Mutating a minibinder against a YbaB/EbfC family protein

The target was a YbaB/EbfC family DNA-binding protein from Pseudonocardiaceae.

Target sequence: MAHYRDQRASALDYQRRLGEVAATATSPRRVVSVTVGGQGQVTDVSFPTGAYKRMAPAELASAILSTIAEARDKALDEAADLLAPMLPPGLDARQVMRGQADIGAVLPPEPPVVGLTEEEL

Starting binder: SNIAFIFAVLFVAIINLARAASSDSDRRKELEALKKRLKKILADDKMSDEELAKEFKKIYRRLQEFKAEAQ

A model of the two together, with the target as the first chain:
Amino acid sequence: MAHYRDQRASALDYQRRLGEVAATATSPRRVVSVTVGGQGQVTDVSFPTGAYKRMAPAELASAILSTIAEARDKALDEAADLLAPMLPPGLDARQVMRGQADIGAVLPPEPPVVGLTEEEL
Amino acid sequence: SNIAFIFAVLFVAIINLARAASSDSDRRKELEALKKRLKKILADDKMSDEELAKEFKKIYRRLQEFKAEAQ
């Protein structure tokens, strides 16, 4: 009972803290700045200087996309730091946050086996 | 019996699948619903350990189907 409730509190705290993650990246020459949240969502895009006015549209789009990727990496790294204390030894939180870990390895000993079968009702 | 880390792993798995399904609004909507369901299950303090495990297994099964469909 108390042990179970402590685990629920930890999970709820993790969910809450994940919602507070915000990582910002700024492109070279400060053309664009992007903020990404802990779930990988872009929450802000800004242009801290006027440099964008001198860029071809394709060049600007490339700068925005690369800056989003950088901000997302930072946000996922921060989220991974929150996750790491909860994981068993041998799992890399950074890999888990990026979908690069075997999720089956961390589930209860008796999870249902789900193959490549068709959907169920 | 490690509810906290099972929740975290399932929650992260949903997030990862939602990012991968960026162009499929129906998949993103279902994944968002699964995320809300996971949070609701965790918040329900009247749910027994057996019921909780059953709900986690249902979510896990659905996520595996999503992963297979994306392949």

All structures and effects on binding were predicted by a model rather than measured.

The first step combined R19Y in the binder's first helix with Q64E in its third, and the pair ranked lower than the start. R19 had rested against target L76 and hydrogen-bonded to the backbone of target M97, whereas Q64 had no steady partner. The model could not place the variant reliably, plausibly because the arginine was gone.

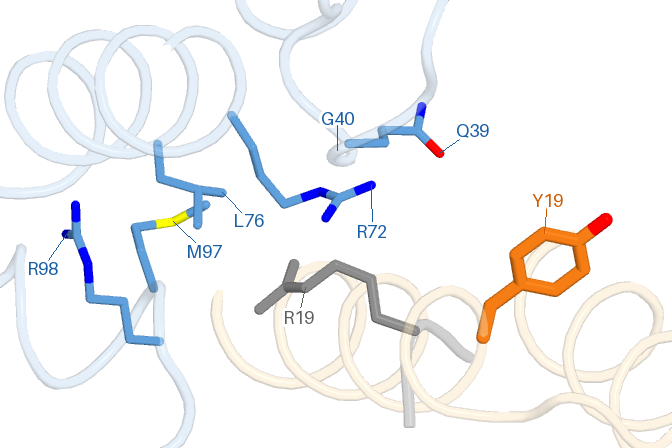
R19Y, overlaid on the earlier pose near target Q39, L76 and M97, with the old side chain gray, the new one orange and target residues blue. These views use one predicted model apiece and draw its polar contacts as dashes; the text follows the consensus of the predictions, so the two can differ.

I3L, early in helix 1, left the ranking about level. Leucine kept the contacts with target Y4 and Q7 and reached target R8, but the extra reach brought no clear benefit, so the starting design remained the incumbent.

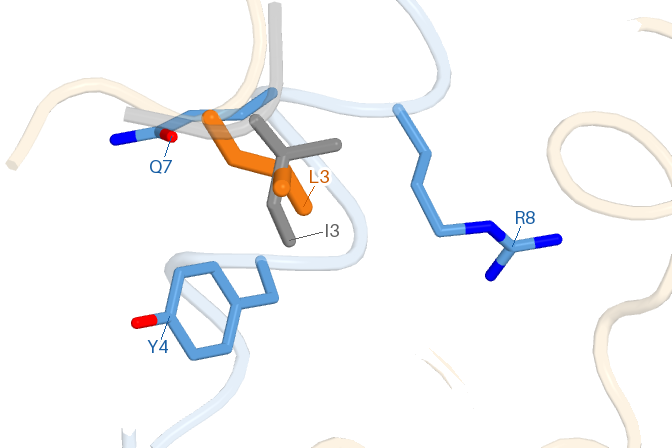
I3L beside target Y4, Q7 and R8.

F5M, in the same helix, was computed to be favorable and was carried forward. Phenylalanine had touched target M86, P88 and V106, and methionine kept only M86 and P88. A flexible chain may have fitted this hydrophobic patch more comfortably, though the contacts alone did not explain the gain.

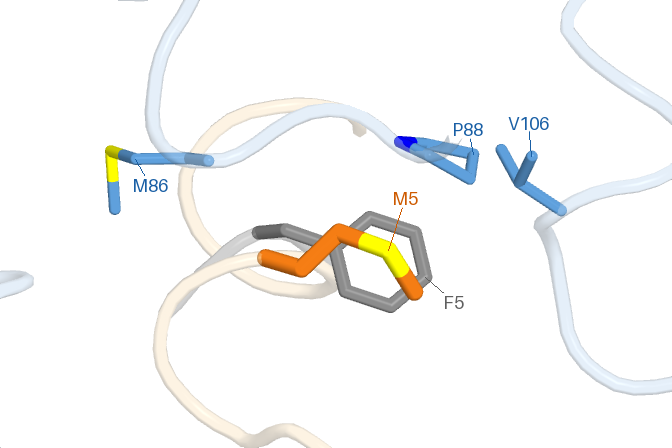
F5M with target M86, P88 and V106.

A8I made little difference to the ranking and was not kept. This helix 1 alanine lay against target Y14 and M86, and isoleucine extended to L83 as well. There seemed to be room for bulk but little reward for it.

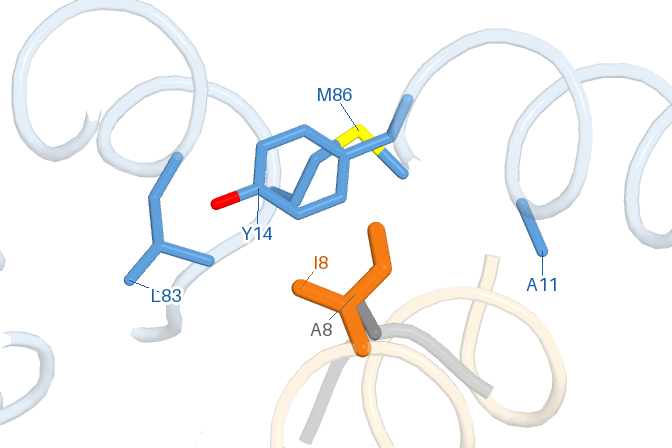
A8I among target A11, Y14, L83 and M86.

With A4F and R19M in helix 1 and L42I in helix 2, the design was far less likely to bind, by the model. A4 had sat against target Q7 and A11, R19 had bonded to the target backbone at Q39 and M97, and L42 had covered target R8, A11 and L12. No dependable arrangement emerged. Crowding at position 4 and lost hydrogen bonds at 19 were both plausible causes.

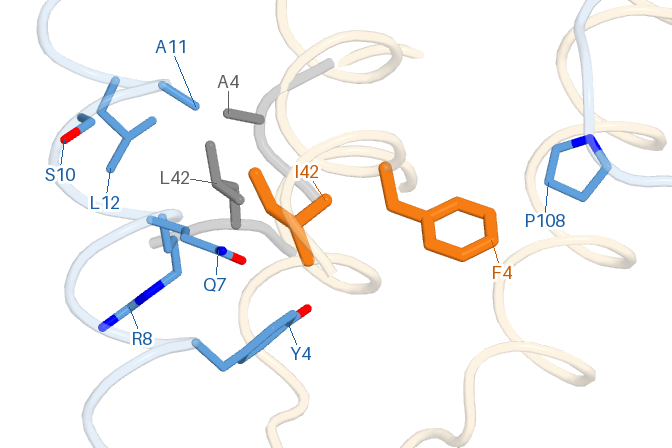
L42I and A4F near target Q7, R8, A11 and L12.

K57R in helix 3 ranked higher and became the incumbent. Lysine had simply leaned on target P108, while arginine hydrogen-bonded to that residue's backbone and contacted target E110. The guanidinium group probably suited a loop offering both carbonyl oxygens and an acidic side chain.

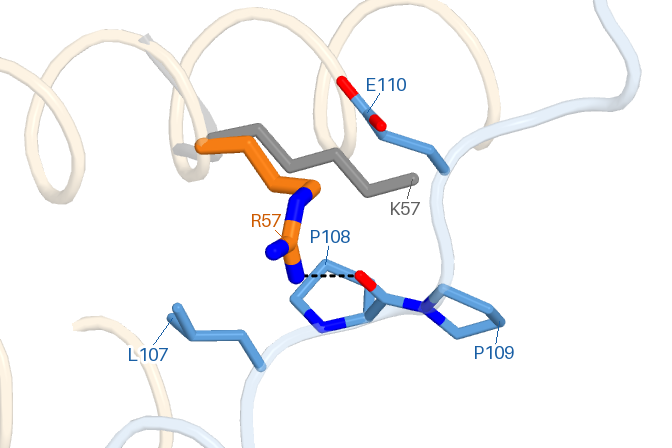
K57R by target L107, P108, P109 and E110, with the old binder overlaid on the new pose.

The next step, I6E with L10R in helix 1, was computed to be strongly unfavorable. The original side chains had met target P108 and L107, respectively, and the variant had no trustworthy placement. Putting charges against that nonpolar surface was probably costly, although neither mutation was tested alone.

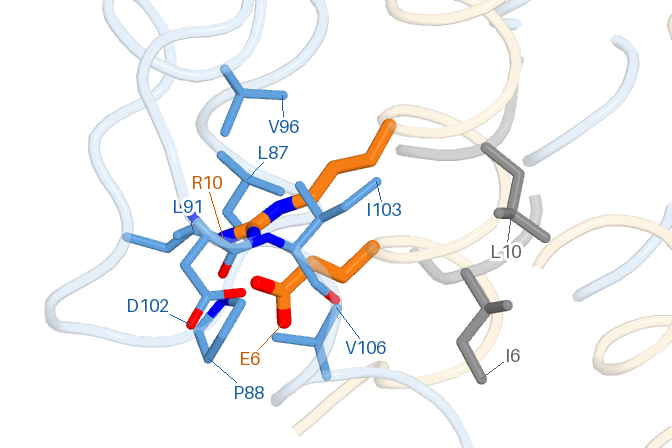
L10R and I6E, overlaid on the earlier pose, with target L87, L91, I103 and V106.

I15S and R19K in helix 1, together with L52D in helix 3, ranked far lower. Serine gave up isoleucine's contact with target Q39, and lysine only grazed Q39 and M97, losing arginine's hydrogen bond to the Q39 backbone. Aspartate traded leucine's contact with target Y4 for a salt bridge to target R8. The whole binder shifted, and the loss could not be assigned to one mutation.

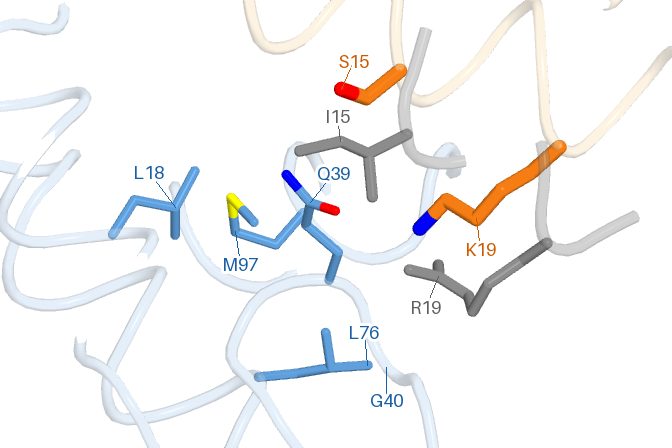
R19K and I15S near target L18, Q39, G40 and M97.

A43N in helix 2 and L52K in helix 3 made binding more likely, by the model, and both were retained. Alanine had brushed target R8, and asparagine brushed both R8 and L12, while lysine let go of target Y4. Nearby, binder D45 gained a salt bridge to R8, so the benefit may have been indirect.

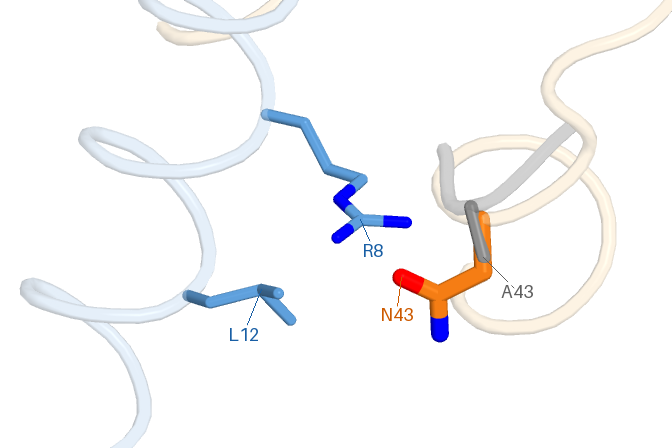
A43N beside target R8 and L12.

A53E in helix 3 ranked alongside the incumbent and was set aside. Glutamate made fuller contact with target P108 than alanine had, but a proline ring offered its charge no partner.

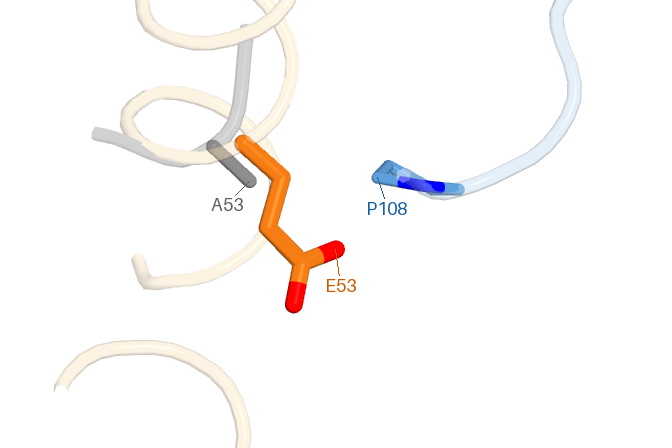
A53E next to target P108.

The helix 1 pair I15V and N16R dropped far down the ranking. Valine preserved the contact with target Q39, but arginine replaced asparagine's hydrogen bond to the target backbone at V96 with one at R98. Losing that short polar link seemed the likelier cause, though N16R was not isolated.

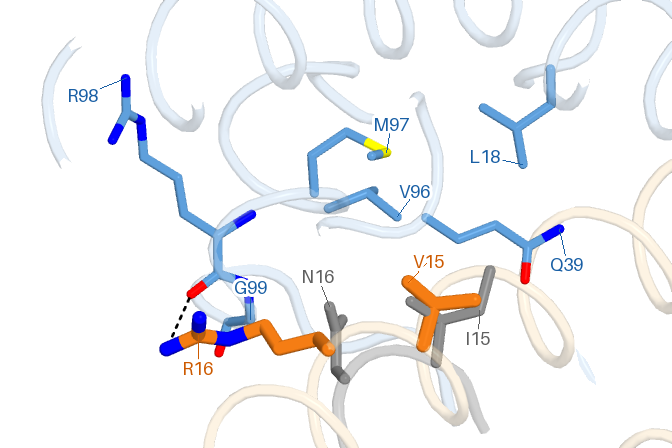
N16R and I15V with target Q39, V96, R98 and G99.

I15N alone was computed to be roughly neutral, and isoleucine stayed. Asparagine still lay against target Q39, suggesting that the position did not need a hydrophobic residue. Binder R19 lost its hydrogen bond to target M97, so that particular bond appeared dispensable.

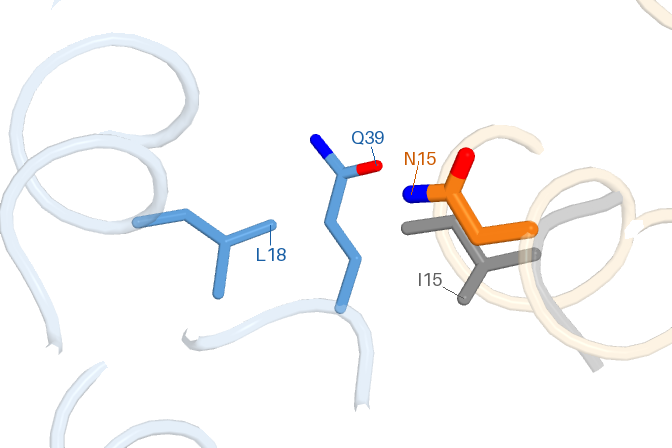
I15N near target L18 and Q39.

R61P in helix 3 ranked lower. Arginine had formed a salt bridge with target E110, whereas proline made no lasting contact. The missing charge pair could explain this, as could proline's tendency to disrupt a helix.

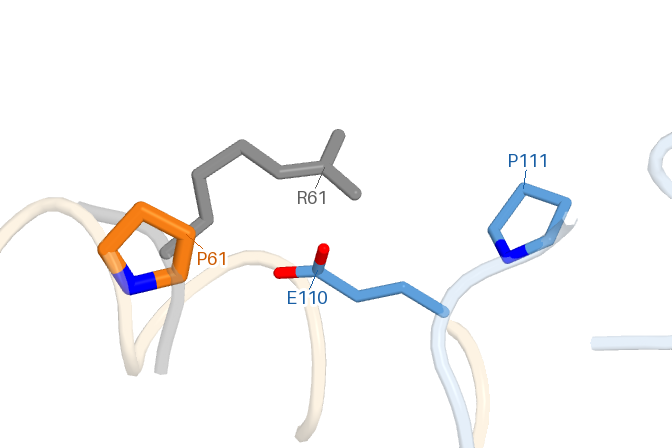
R61P with target E110 and P111.

Together, M5L, R19L and L42V were computed to be highly unfavorable. In the incumbent, M5 had touched target P88 and V106, R19 had met target G40 and bonded to the M97 backbone, and L42 had rested on target R8, A11 and L12. The model found no convincing way to seat the variant. Leucine's side chain could not replace arginine's hydrogen bonding, but the other mutations may also have contributed.

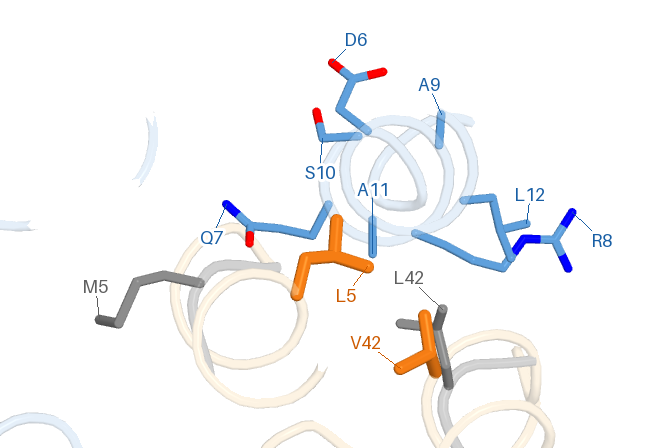
M5L and L42V, overlaid on the earlier pose, with target Q7, R8, A11 and L12.

I3V and V9L in helix 1, with D45P in the loop after helix 2, ranked higher and gave a new incumbent. V9 had reached only target I103, while leucine also engaged target L87, L91 and V96. V3 stayed against target Q7 without the earlier backbone hydrogen bond, and P45 surrendered the hydrogen bond to target Y4 and the salt bridge to target R8. Binder R57 gained a bond to the backbone of target G104. Better hydrophobic filling at position 9 was an attractive explanation, but no variant isolated it.

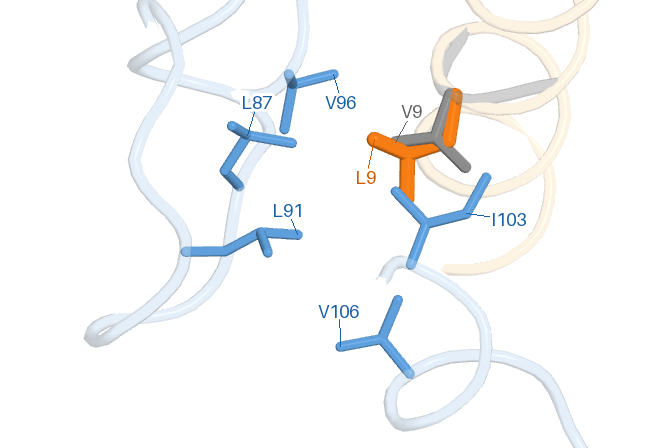
V9L among target L87, L91, V96, I103 and V106.

A53E, tried on this background, left the ranking essentially unchanged and was not adopted. Here alanine already sat against target P108, and glutamate only skimmed it, suggesting that this contact mattered little.

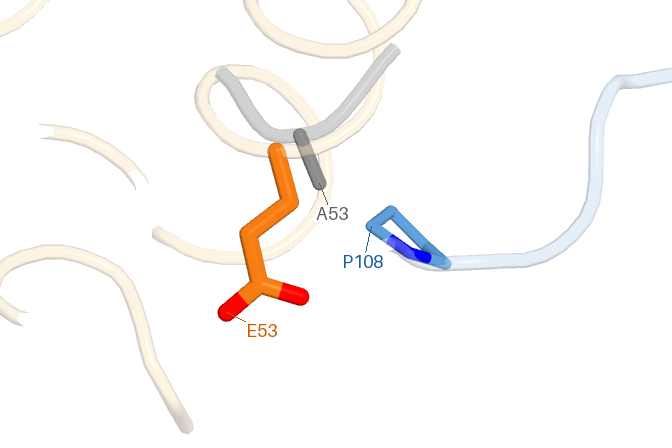
A53E and target P108.

The best design carried I3V, F5M, V9L, A43N, D45P, L52K and K57R. It ranked far higher than the start, and its interface was predicted with confidence.

Final binder: SNVAMIFALLFVAIINLARAASSDSDRRKELEALKKRLKKILNDPKMSDEEKAKEFRKIYRRLQEFKAEAQ

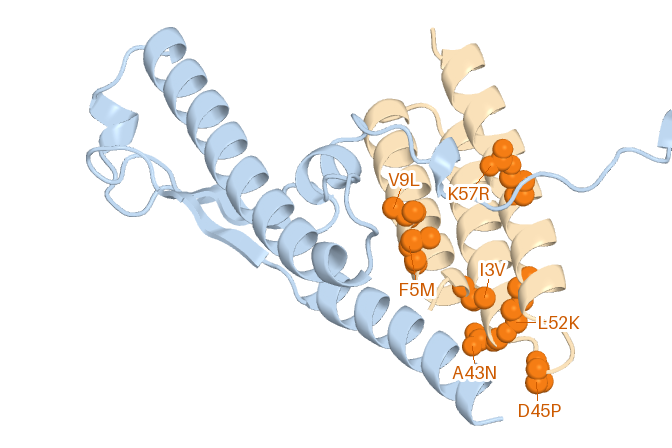
The whole final complex, with the target pale blue, the binder pale orange and side chains that differ from the start as orange spheres.

Overall, the predictions favored a largely hydrophobic face on binder helix 1. It placed methionine at position 5 against target P88 and V106, isoleucine at 6 against L107 and P108, and leucine at 9 among L87, L91, V96 and I103. Binder A4, F7, A8, F11 and V12 completed that face, while L42 on helix 2 covered target R8, A11 and L12.

Around this core, the favored polar side chains often addressed the target's backbone: asparagine at binder position 16 bonded to V96, and arginine at 19 to Q39. On helix 3, arginines at 57 and 61 paired with target E110, and binder R57 and Y60 bonded to the backbone of target G104. Binder positions 3, 8, 15 and 53 tolerated the single mutations tried.

The predictions argued against proline at binder position 61. With less certainty, because the mutations came in groups, they also disfavored charges at 6 and 10, a bulky ring at 4, arginine at 16, and every tested replacement of R19.